The target is a DUF5615 domain-containing protein from Alphaproteobacteria.

Target sequence: MRFLIDECLSPSLVGLAHQNGHDASHVGHLGLGRTPDHLLMPVIIGGDYSFVTNNRRDFLRLYRSVNLHAGLLIILPAAVRAEQLTLFGRAIDAIAAHGGDLTCELLEVDATGAVSISPFPPMPQP

Starting minibinder sequence: SRAIVEERIARFERLYERVVYVSRGYPDLQAKFKAIYAEATRLIAENPEDDARILEILKEHHKKFKAVIPELIPAM

Predicted complex (target, then binder):
Amino acid sequence: MRFLIDECLSPSLVGLAHQNGHDASHVGHLGLGRTPDHLLMPVIIGGDYSFVTNNRRDFLRLYRSVNLHAGLLIILPAAVRAEQLTLFGRAIDAIAAHGGDLTCELLEVDATGAVSISPFPPMPQP
Amino acid sequence: SRAIVEERIARFERLYERVVYVSRGYPDLQAKFKAIYAEATRLIAENPEDDARILEILKEHHKKFKAVIPELIPAM
């Protein structure tokens, strides 16, 4: 997979993704630091990135109008670097068990490290 | 287990419904998605109790959907 790690999360998550055989970049490393979230969306979708963030509210809203995407991953807010590494590691393991793909799916990791994966966004109504 | 197979079939069908919806203005691309789904459905029907084979068919055809999806992204 190709992960893009949100600015507010530790760049150390890039190394963890690489250690597990994935491509990854950090928003800050791409020179996109301080970019408004809605302007990140073309970069995320155009780059075929699976996006990793702790900003559940804003990115659920932004992805609601995105019918095709490579996955949205929500890490628990307020997790420190060591917790972020643990939770993202759980997400990576769950992705592998789930078939190695998150196309049009939402992955959430809770405070206990439990991972849920579900379709997202809901299909538009006629 | 059979519960895993049923969940993976449902997941595959949800992705199919989505790609057909998104491609409704692009008949050549929509036809590709429909052909992929028809092939997967036929192969599963030929192996209805072979759970390992069904999971393999679903994985292979999911990859085929993913290969077509980028042709839609620039149009969105």
């Amino acid at each position: 997979m190709r992960f893009l790690i949100d600015e507010c999360l530790s760049p150390s998550l890039v190394g963890l993704a690489h250690q597990n055989g994935h491509d990854a970049s950090h928003v800050g490393h791409l020179g996109l630091g301080r970019t408004p979230d809605h302007l990140l969306m073309p970069v995320i979708i155009g780059g075929d990135y699976s996006f990793v963030t702790n900003n559940r509210r804003d990115f659920l809203r932004l992805y609601r109008s995105v019918n095709l995407h490579a996955g949205l991953l929500i890490i628990l807010p307020a997790a420190v670097r060591a917790e972020q590494l643990t939770l993202f590691g759980r997400a990576i393991d769950a992705i592998a068990a789930h078939g190695g793909d998150l196309t049009c799916e939402l992955l959430e990791v809770d405070a206990t490290g439990a991972v849920s994966i579900s379709p997202f966004p809901p299909m538009p109504q006629p | 287990s059979r519960a895993i197979v049923e969940e993976r079939i449902a997941r595959f069908e949800r992705l199919y419904e989505r790609v057909v919806y998104v491609s409704r203005g692009y008949p050549d691309l929509q036809a590709k998605f429909k052909a992929i789904y028809a092939e997967a459905t036929r192969l599963i029907a030929e192996n209805p109790e072979d759970d390992a084979r069904i999971l393999e068919i679903l994985k292979e055809h999911h990859k085929k959907f993913k290969a077509v999806i980028p042709e839609l992204i620039p149009a969105m």

Every structure and effect described here is a computed prediction, not a measurement.

The first step is K66R, which brings no real change in predicted binding from the starting design. Lys66, on the binder's third helix, lies against the target's Asp101 and forms a salt bridge with it. Arginine keeps both interactions, adds a salt bridge to target Asp48 and hydrogen-bonds to target Thr103. The extra contacts bring no clear benefit, so the starting design remains the running best.

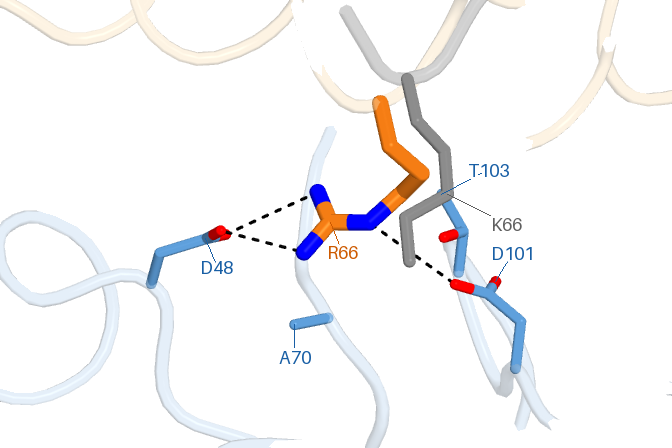
K66R beside target Asp48, Asp101 and Thr103, with the old side chain in gray, the new one in orange and the target's residues in blue. Throughout, dashed lines are the polar contacts of just the one model drawn; the text goes by what most predictions agree on, which may be fewer bonds.

With K66Y on the binder, predicted binding goes down against the running best. Tyrosine gives up the salt bridge to Asp101 and only grazes the target's Asp48, Ala70 and Thr103. Elsewhere, binder Arg8 and His62 gain hydrogen bonds while binder Arg18 and Ile73 lose some packing. Since lysine and arginine both serve here, the likely requirement is a positive charge facing this acidic patch.

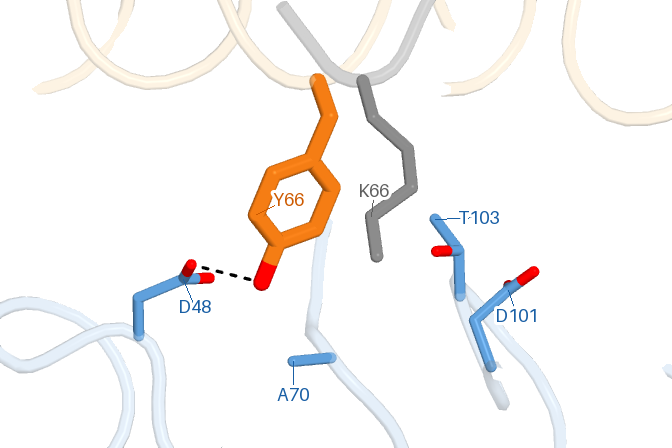
K66Y with target Asp48, Ala70, Asp101 and Thr103.

The next step evaluates R8E/E17L, which hurts modelled binding. Both swaps lie on the binder's first helix. Arg8 hydrogen-bonds to the backbone of target Ala97, whereas glutamate finds no lasting partner. Position 17 only brushes target Met123, before and after. A carboxylate cannot replace arginine as a hydrogen-bond donor, but with the swaps made together, neither can be assigned the loss.

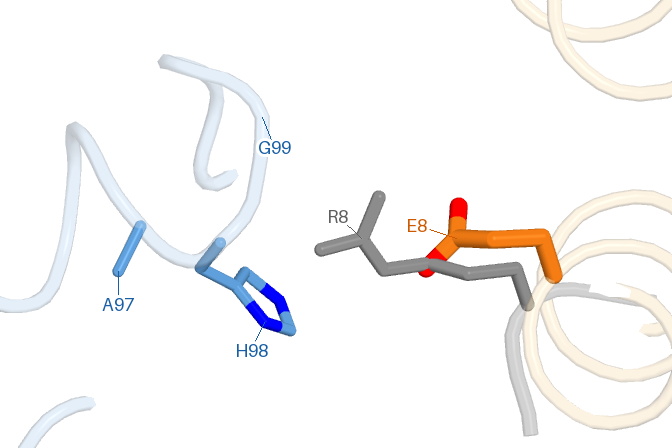
R8E with target Ala97, His98 and Gly99.

The predicted effect of R8T/R18Y is that binding gets much weaker. In the running best, Arg18 on the binder's first helix hydrogen-bonds to the target backbone at Asn67 and Pro121 and rests against Leu68, Cys104, Pro121 and Met123. This step replaces that well-connected side chain along with Arg8. The variant cannot be placed reliably on the target, so its new contacts are unknown, as is each swap's share of the damage.

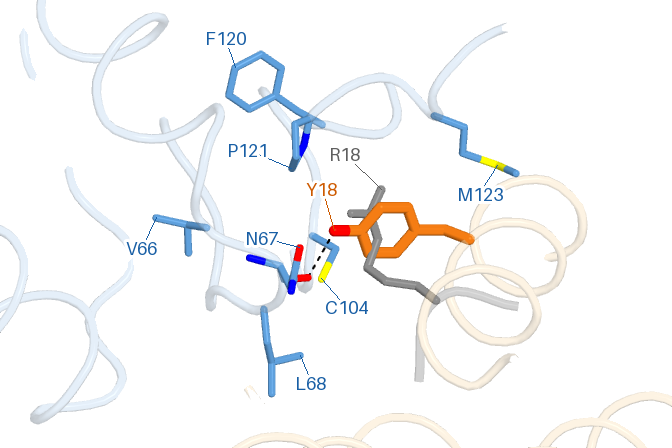
R18Y with target residues including Asn67, Leu68, Cys104, Pro121 and Met123.

Introduced into the binder's first helix, R11N lowers the expected affinity. Arg11 hydrogen-bonds to the target's His98 side chain and to the backbone at His98 and Asp101, and it forms a salt bridge with target Glu105. Asparagine makes only glancing contact with His98 and Glu105. It probably lacks both the reach and the charge for this network, and a new backbone hydrogen bond from binder Arg8 does not make up the difference.

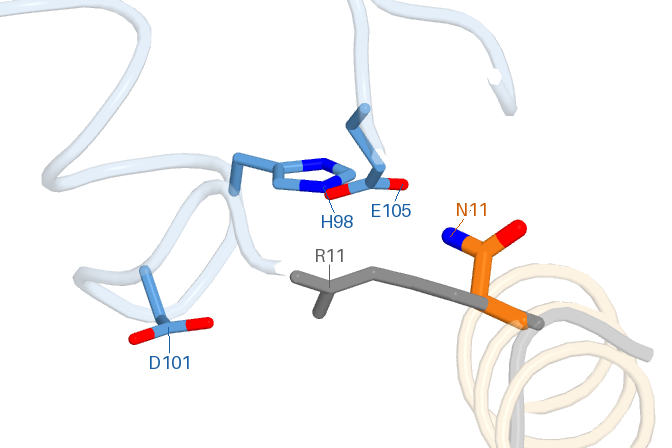
R11N with target His98, Asp101 and Glu105.

For R14V, the computed result is essentially no change from the running best. Arg14, on the binder's first helix, leans on target Pro119, and valine does the same. The contact appears to need only some hydrocarbon surface against the proline ring, which either side chain can supply. Arg14 stays.

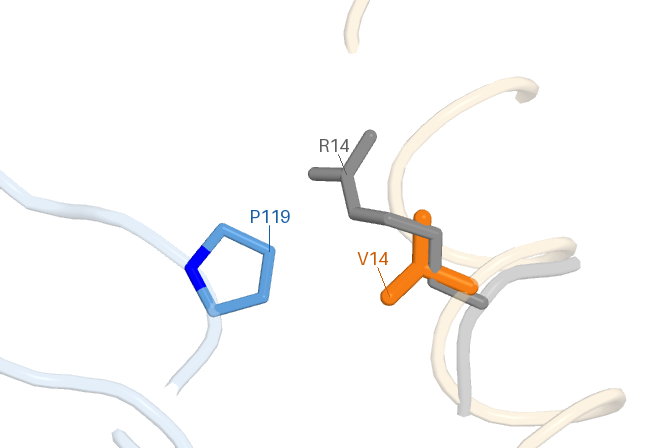
R14V with target Pro119.

With R14I on the binder, predicted binding is flat. Isoleucine also meets target Pro119, and binder Ile73 loses its packing against target Ile45 at no evident cost. This supports the reading that position 14 needs neither a charge nor one particular shape. The swap is not carried forward.

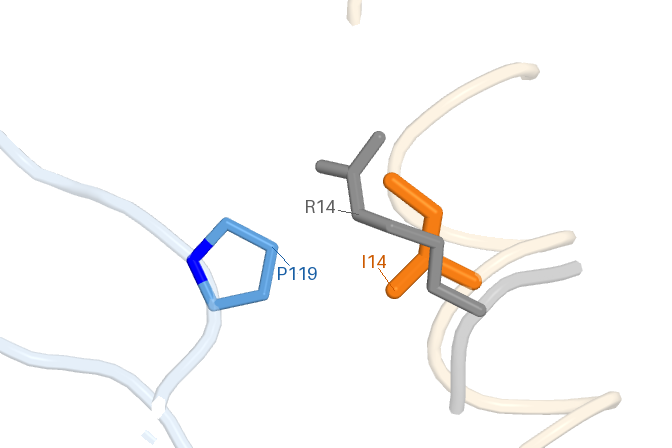
R14I with target Pro119.

Next comes R8A, which neither helps nor hurts modelled binding. Alanine loses the hydrogen bond to the backbone of target Ala97 and makes no stable contact in its place, so that bond looks dispensable. The earlier setback with R8E/E17L therefore more plausibly comes from the added negative charge, from Leu17, or from both. The running best keeps Arg8.

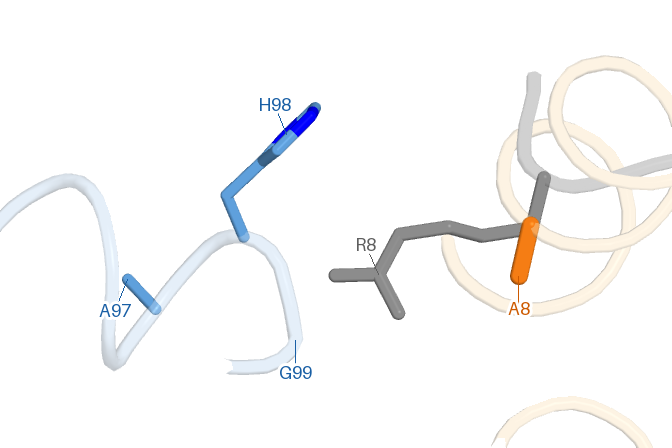
R8A with target Ala97, His98 and Gly99.

The predicted effect of P74A is that binding gets much stronger. Position 74 is on the binder's third helix, and neither proline nor alanine holds a contact with the target there. The only new contact is on the first helix, where binder Leu15 now meets target Cys104, which hardly explains so large a gain. Proline lacks the backbone NH that helices use for hydrogen bonding, so alanine may steady the end of this helix. P74A is carried forward in the new running best.

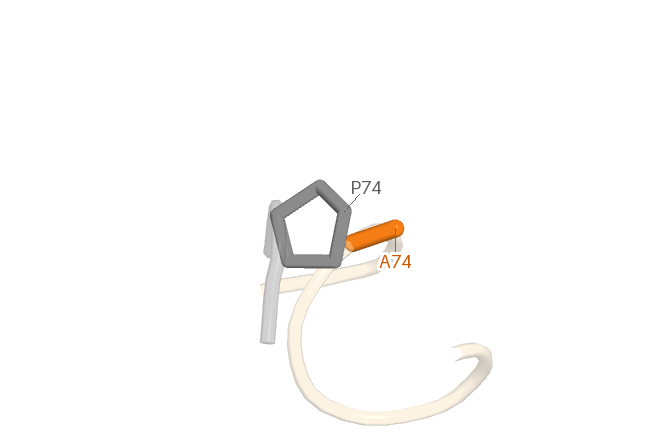
P74A, with no target residue near enough to be drawn.

Introduced into that design, V19A/H62M compromises the expected affinity. Position 19, on the binder's first helix, only skims target Leu68 with either side chain. His62, on the third helix, sits against target Asp101 and hydrogen-bonds to it, while methionine scarcely reaches it. Binder Ile73 also loses contact with Leu68. The missing hydrogen bond is a plausible cause, though this step does not separate the swaps.

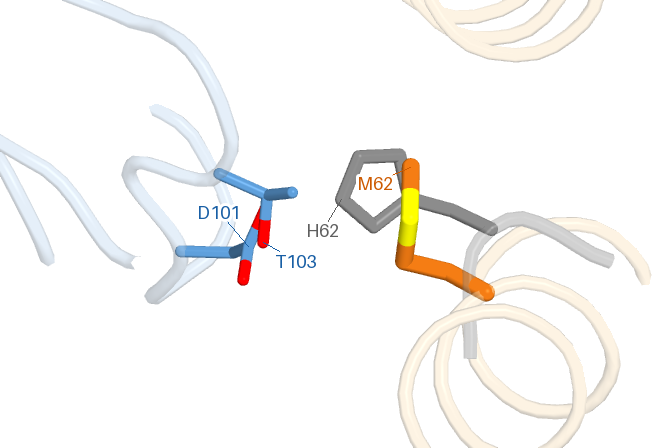
H62M with target Asp101 and Thr103.

For E7A/F65H, the computed result is an improvement on the running best. Neither position 7 on the first helix nor position 65 on the third engages the target consistently, before or after. Nearby, binder Arg11 gains a salt bridge to target Asp101, binder Arg8 takes over from Arg11 in bonding to the backbone of target His98, and binder His62 loses its packing against Asp101 while keeping the hydrogen bond. The benefit may come from a small shift in how the helices sit, and neither swap can be credited alone. Both are carried forward.

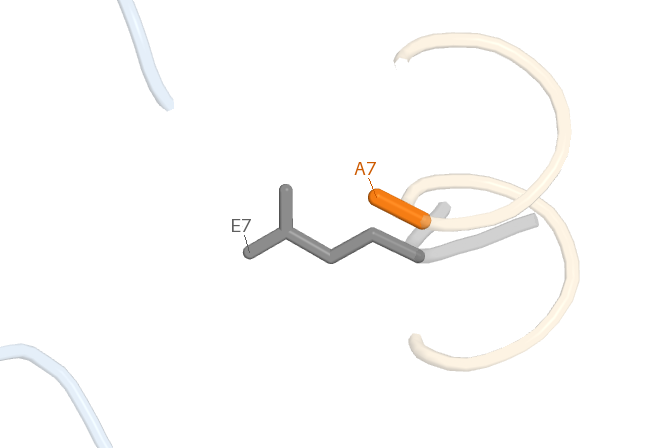
E7A, with no target residue near enough to be drawn.

With I69R on the binder, predicted binding stays level with the running best. Ile69, on the third helix, rests on target Leu68. Arginine preserves that contact and adds a salt bridge to target Asp48 and a hydrogen bond to target Thr103. Among several shifts elsewhere, binder Leu15 comes away from target Thr103 and Cys104, and binder Arg11 loses its salt bridge to Asp101. The gains and losses may cancel, and Ile69 stays.

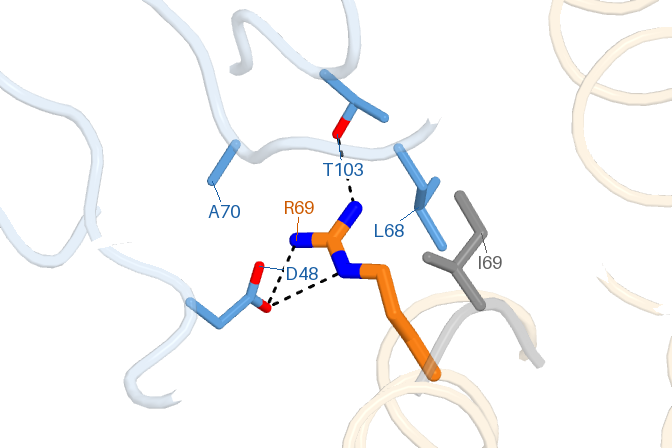
I69R with target Asp48, Leu68, Ala70 and Thr103.

The following step evaluates H62M alone, which hurts modelled binding. Methionine cannot donate the hydrogen bond that histidine gives to target Asp101, and it again makes only faint contact. Binder Arg11 picks up contacts with target His98 and Glu105, but the design still falls behind. H62M is thus costly without V19A, which suggests that Asp101 needs a polar partner here.

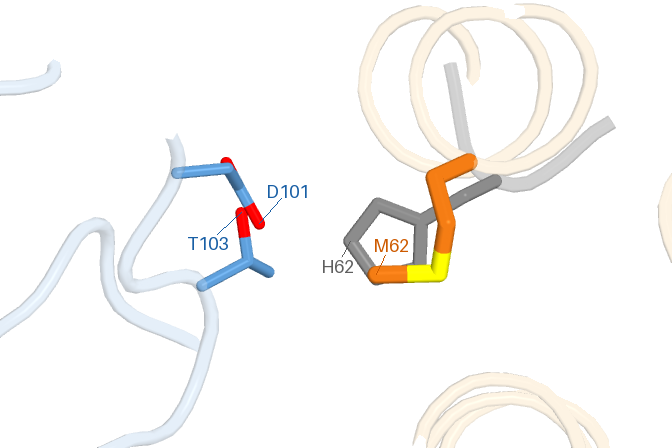
H62M with target Asp101 and Thr103.

The predicted effect of P70R is that binding gets stronger. Pro70, on the binder's third helix, has no persistent target contact, whereas arginine lies against target Asp48 and forms a salt bridge with it. Binder Met76 now meets target Leu68, and binder Arg11 and His62 recover earlier contacts, although Arg18 loses its hydrogen bond to the backbone of target Asn67. Reaching Asp48 from position 66 or 69 brings no clear gain, so removing a helical proline may matter as well as the new charge pair. P70R joins the running best.

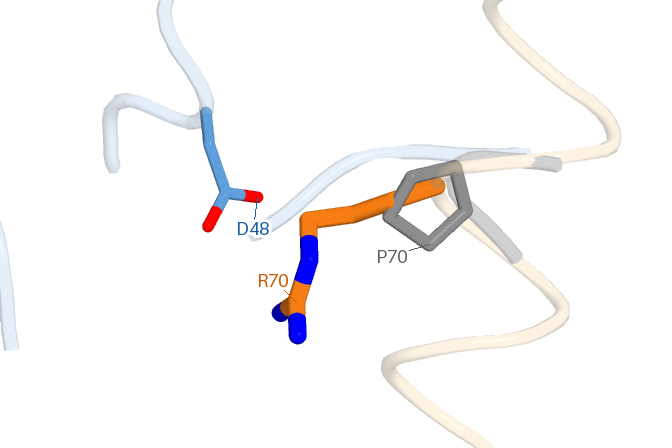
P70R with target Asp48.

Introduced into the updated binder, R18L reduces the expected affinity. Arg18 in this design lies against the target's Cys104, Pro121 and Met123 and hydrogen-bonds to the Pro121 backbone. Leucine retains only Cys104, and neighbouring binder Tyr21 also lets go of Met123. A shorter, nonpolar side chain seems unable to hold the target's C-terminal loop.

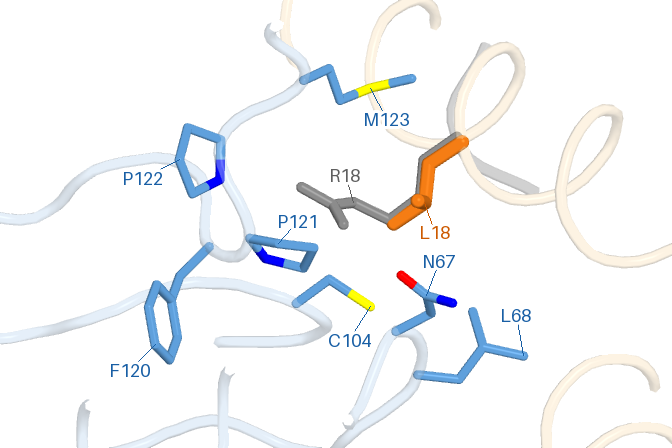
R18L with target residues including Cys104, Pro121 and Met123.

For R18I, the computed result is a regression from the running best. Isoleucine touches target Leu68 and Cys104 but gives up Pro121 and Met123. Binder Tyr21 again loses Met123, and binder Leu15 and Leu72 lose packing too, while Lys66 gains a hydrogen bond to target Thr103. A different hydrophobic shape apparently does no more to replace arginine's reach and hydrogen bonding.

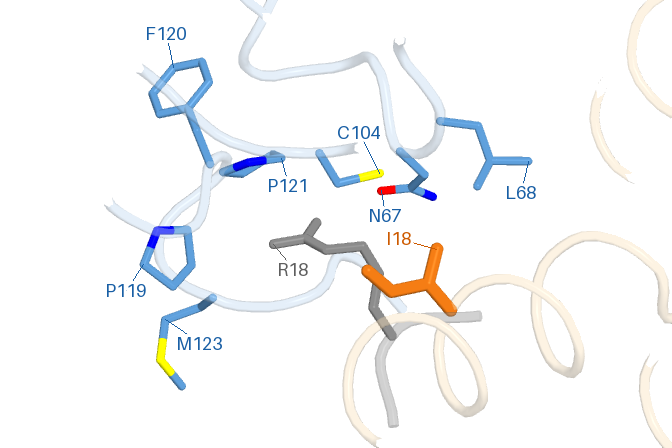
R18I with target residues including Leu68, Cys104, Pro121 and Met123.

With R18Y alone on the binder, predicted binding goes down. Tyrosine is large enough to keep contact with target Cys104, Pro121 and Met123, and it also meets Asn67, but its hydrogen bond goes to the backbone of Asn67 instead of Pro121. Every single swap at position 18 loses both the Pro121 hydrogen bond and binder Tyr21's contact with Met123. That suggests arginine helps to position the target's C-terminal loop in a way that bulk alone cannot.

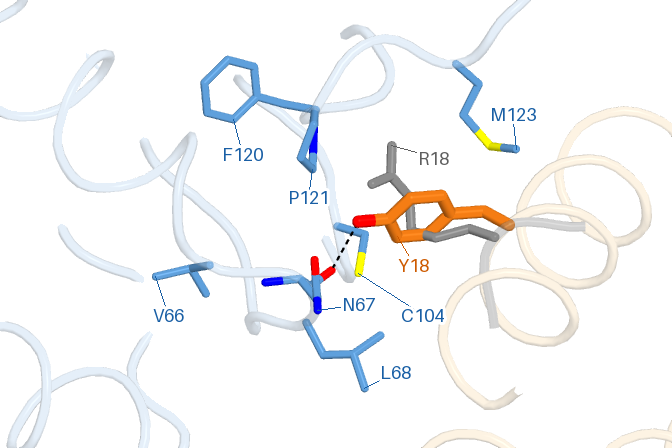
R18Y with target residues including Asn67, Cys104, Pro121 and Met123.

Next comes L15F, which hurts modelled binding. Leu15, on the binder's first helix, sits against target Thr103 and Cys104, and phenylalanine has the same partners. Binder Arg18 regains its hydrogen bond to target Asn67, while binder Met76 leaves target Leu68. The contacts do not clearly explain the loss, though the larger ring may fit this spot less well.

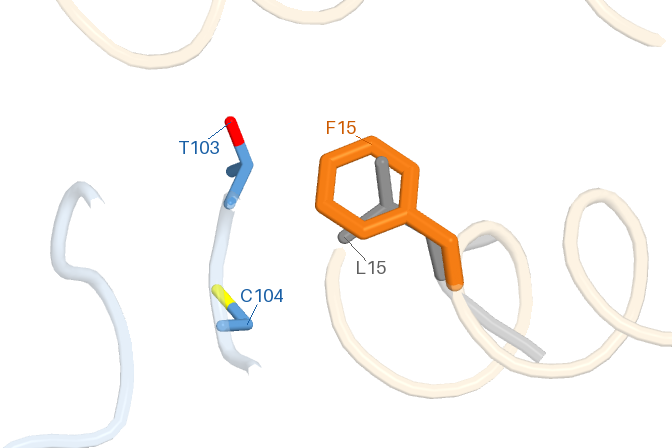
L15F with target Thr103 and Cys104.

The predicted effect of R8Y is that binding gets weaker. Tyrosine trades arginine's hydrogen bond to the backbone of target Ala97 for contact with target Gly99. Alanine loses the same bond without penalty in the starting design, so the likelier problem is a bulky ring against this target loop. Arg8 stays.

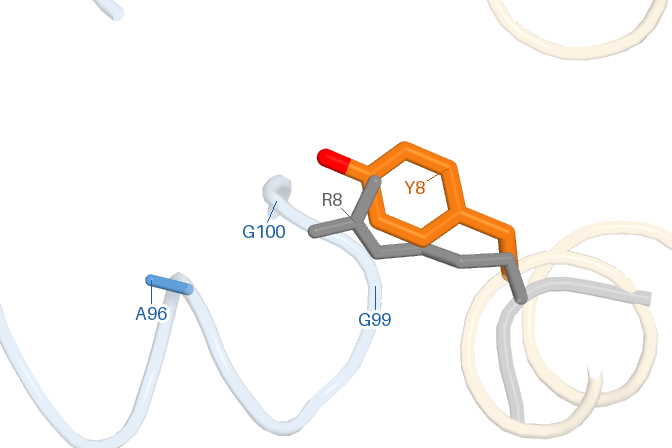
R8Y with target Ala96, Gly99 and Gly100, the old binder overlaid on the new pose.

The best design overall carries E7A/F65H/P70R/P74A. It is predicted to bind far better than the starting design, and its interface is modelled with confidence.

Final sequence: SRAIVEARIARFERLYERVVYVSRGYPDLQAKFKAIYAEATRLIAENPEDDARILEILKEHHKKHKAVIRELIAAM

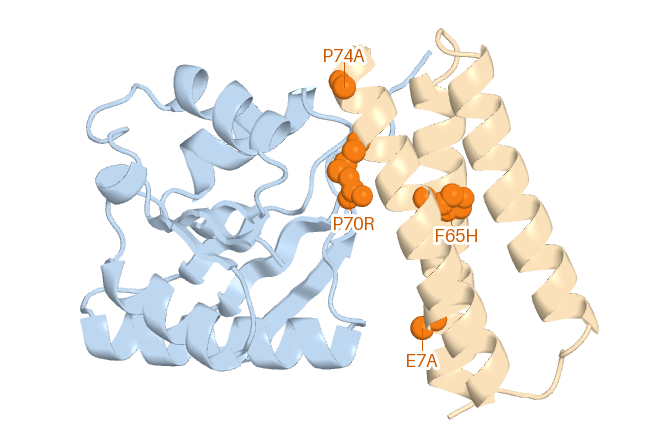
The whole final complex, with the target in pale blue, the binder in pale orange and the side chains changed by E7A/F65H/P70R/P74A as orange spheres.

The predictions favor a binder that offers positive charges and hydrogen-bond donors to this target's acidic side chains and loop backbone. On the first helix, that means Arg11 for the target's His98, Asp101 and Glu105, and Arg18 for its Cys104, Pro121 and Met123. On the third helix, it means histidine at 62 and lysine or arginine at 66, both facing target Asp101, with Arg70 reaching target Asp48. Nonpolar contacts surround these, with leucine preferred to phenylalanine at 15, against target Thr103 and Cys104. Binder Val22, Ile69, Leu72, Ile73 and Met76 gather around target Leu68, and binder Tyr21 covers target Met123 and Pro124, although of these only position 69 is tested. There is some freedom at 14, which accepts valine or isoleucine, at 69, which accepts arginine, and at 8, which accepts alanine.

The predictions argue against shortening Arg11 to asparagine, replacing Arg18 with an aliphatic or aromatic residue, placing methionine at 62, or putting aromatic rings at 8, 15 or 66. They do not reward every added salt bridge. They do favor replacing the third helix's prolines, with arginine at 70 and alanine at 74, and the largest predicted gain comes from the latter, a residue with no lasting target contact of its own.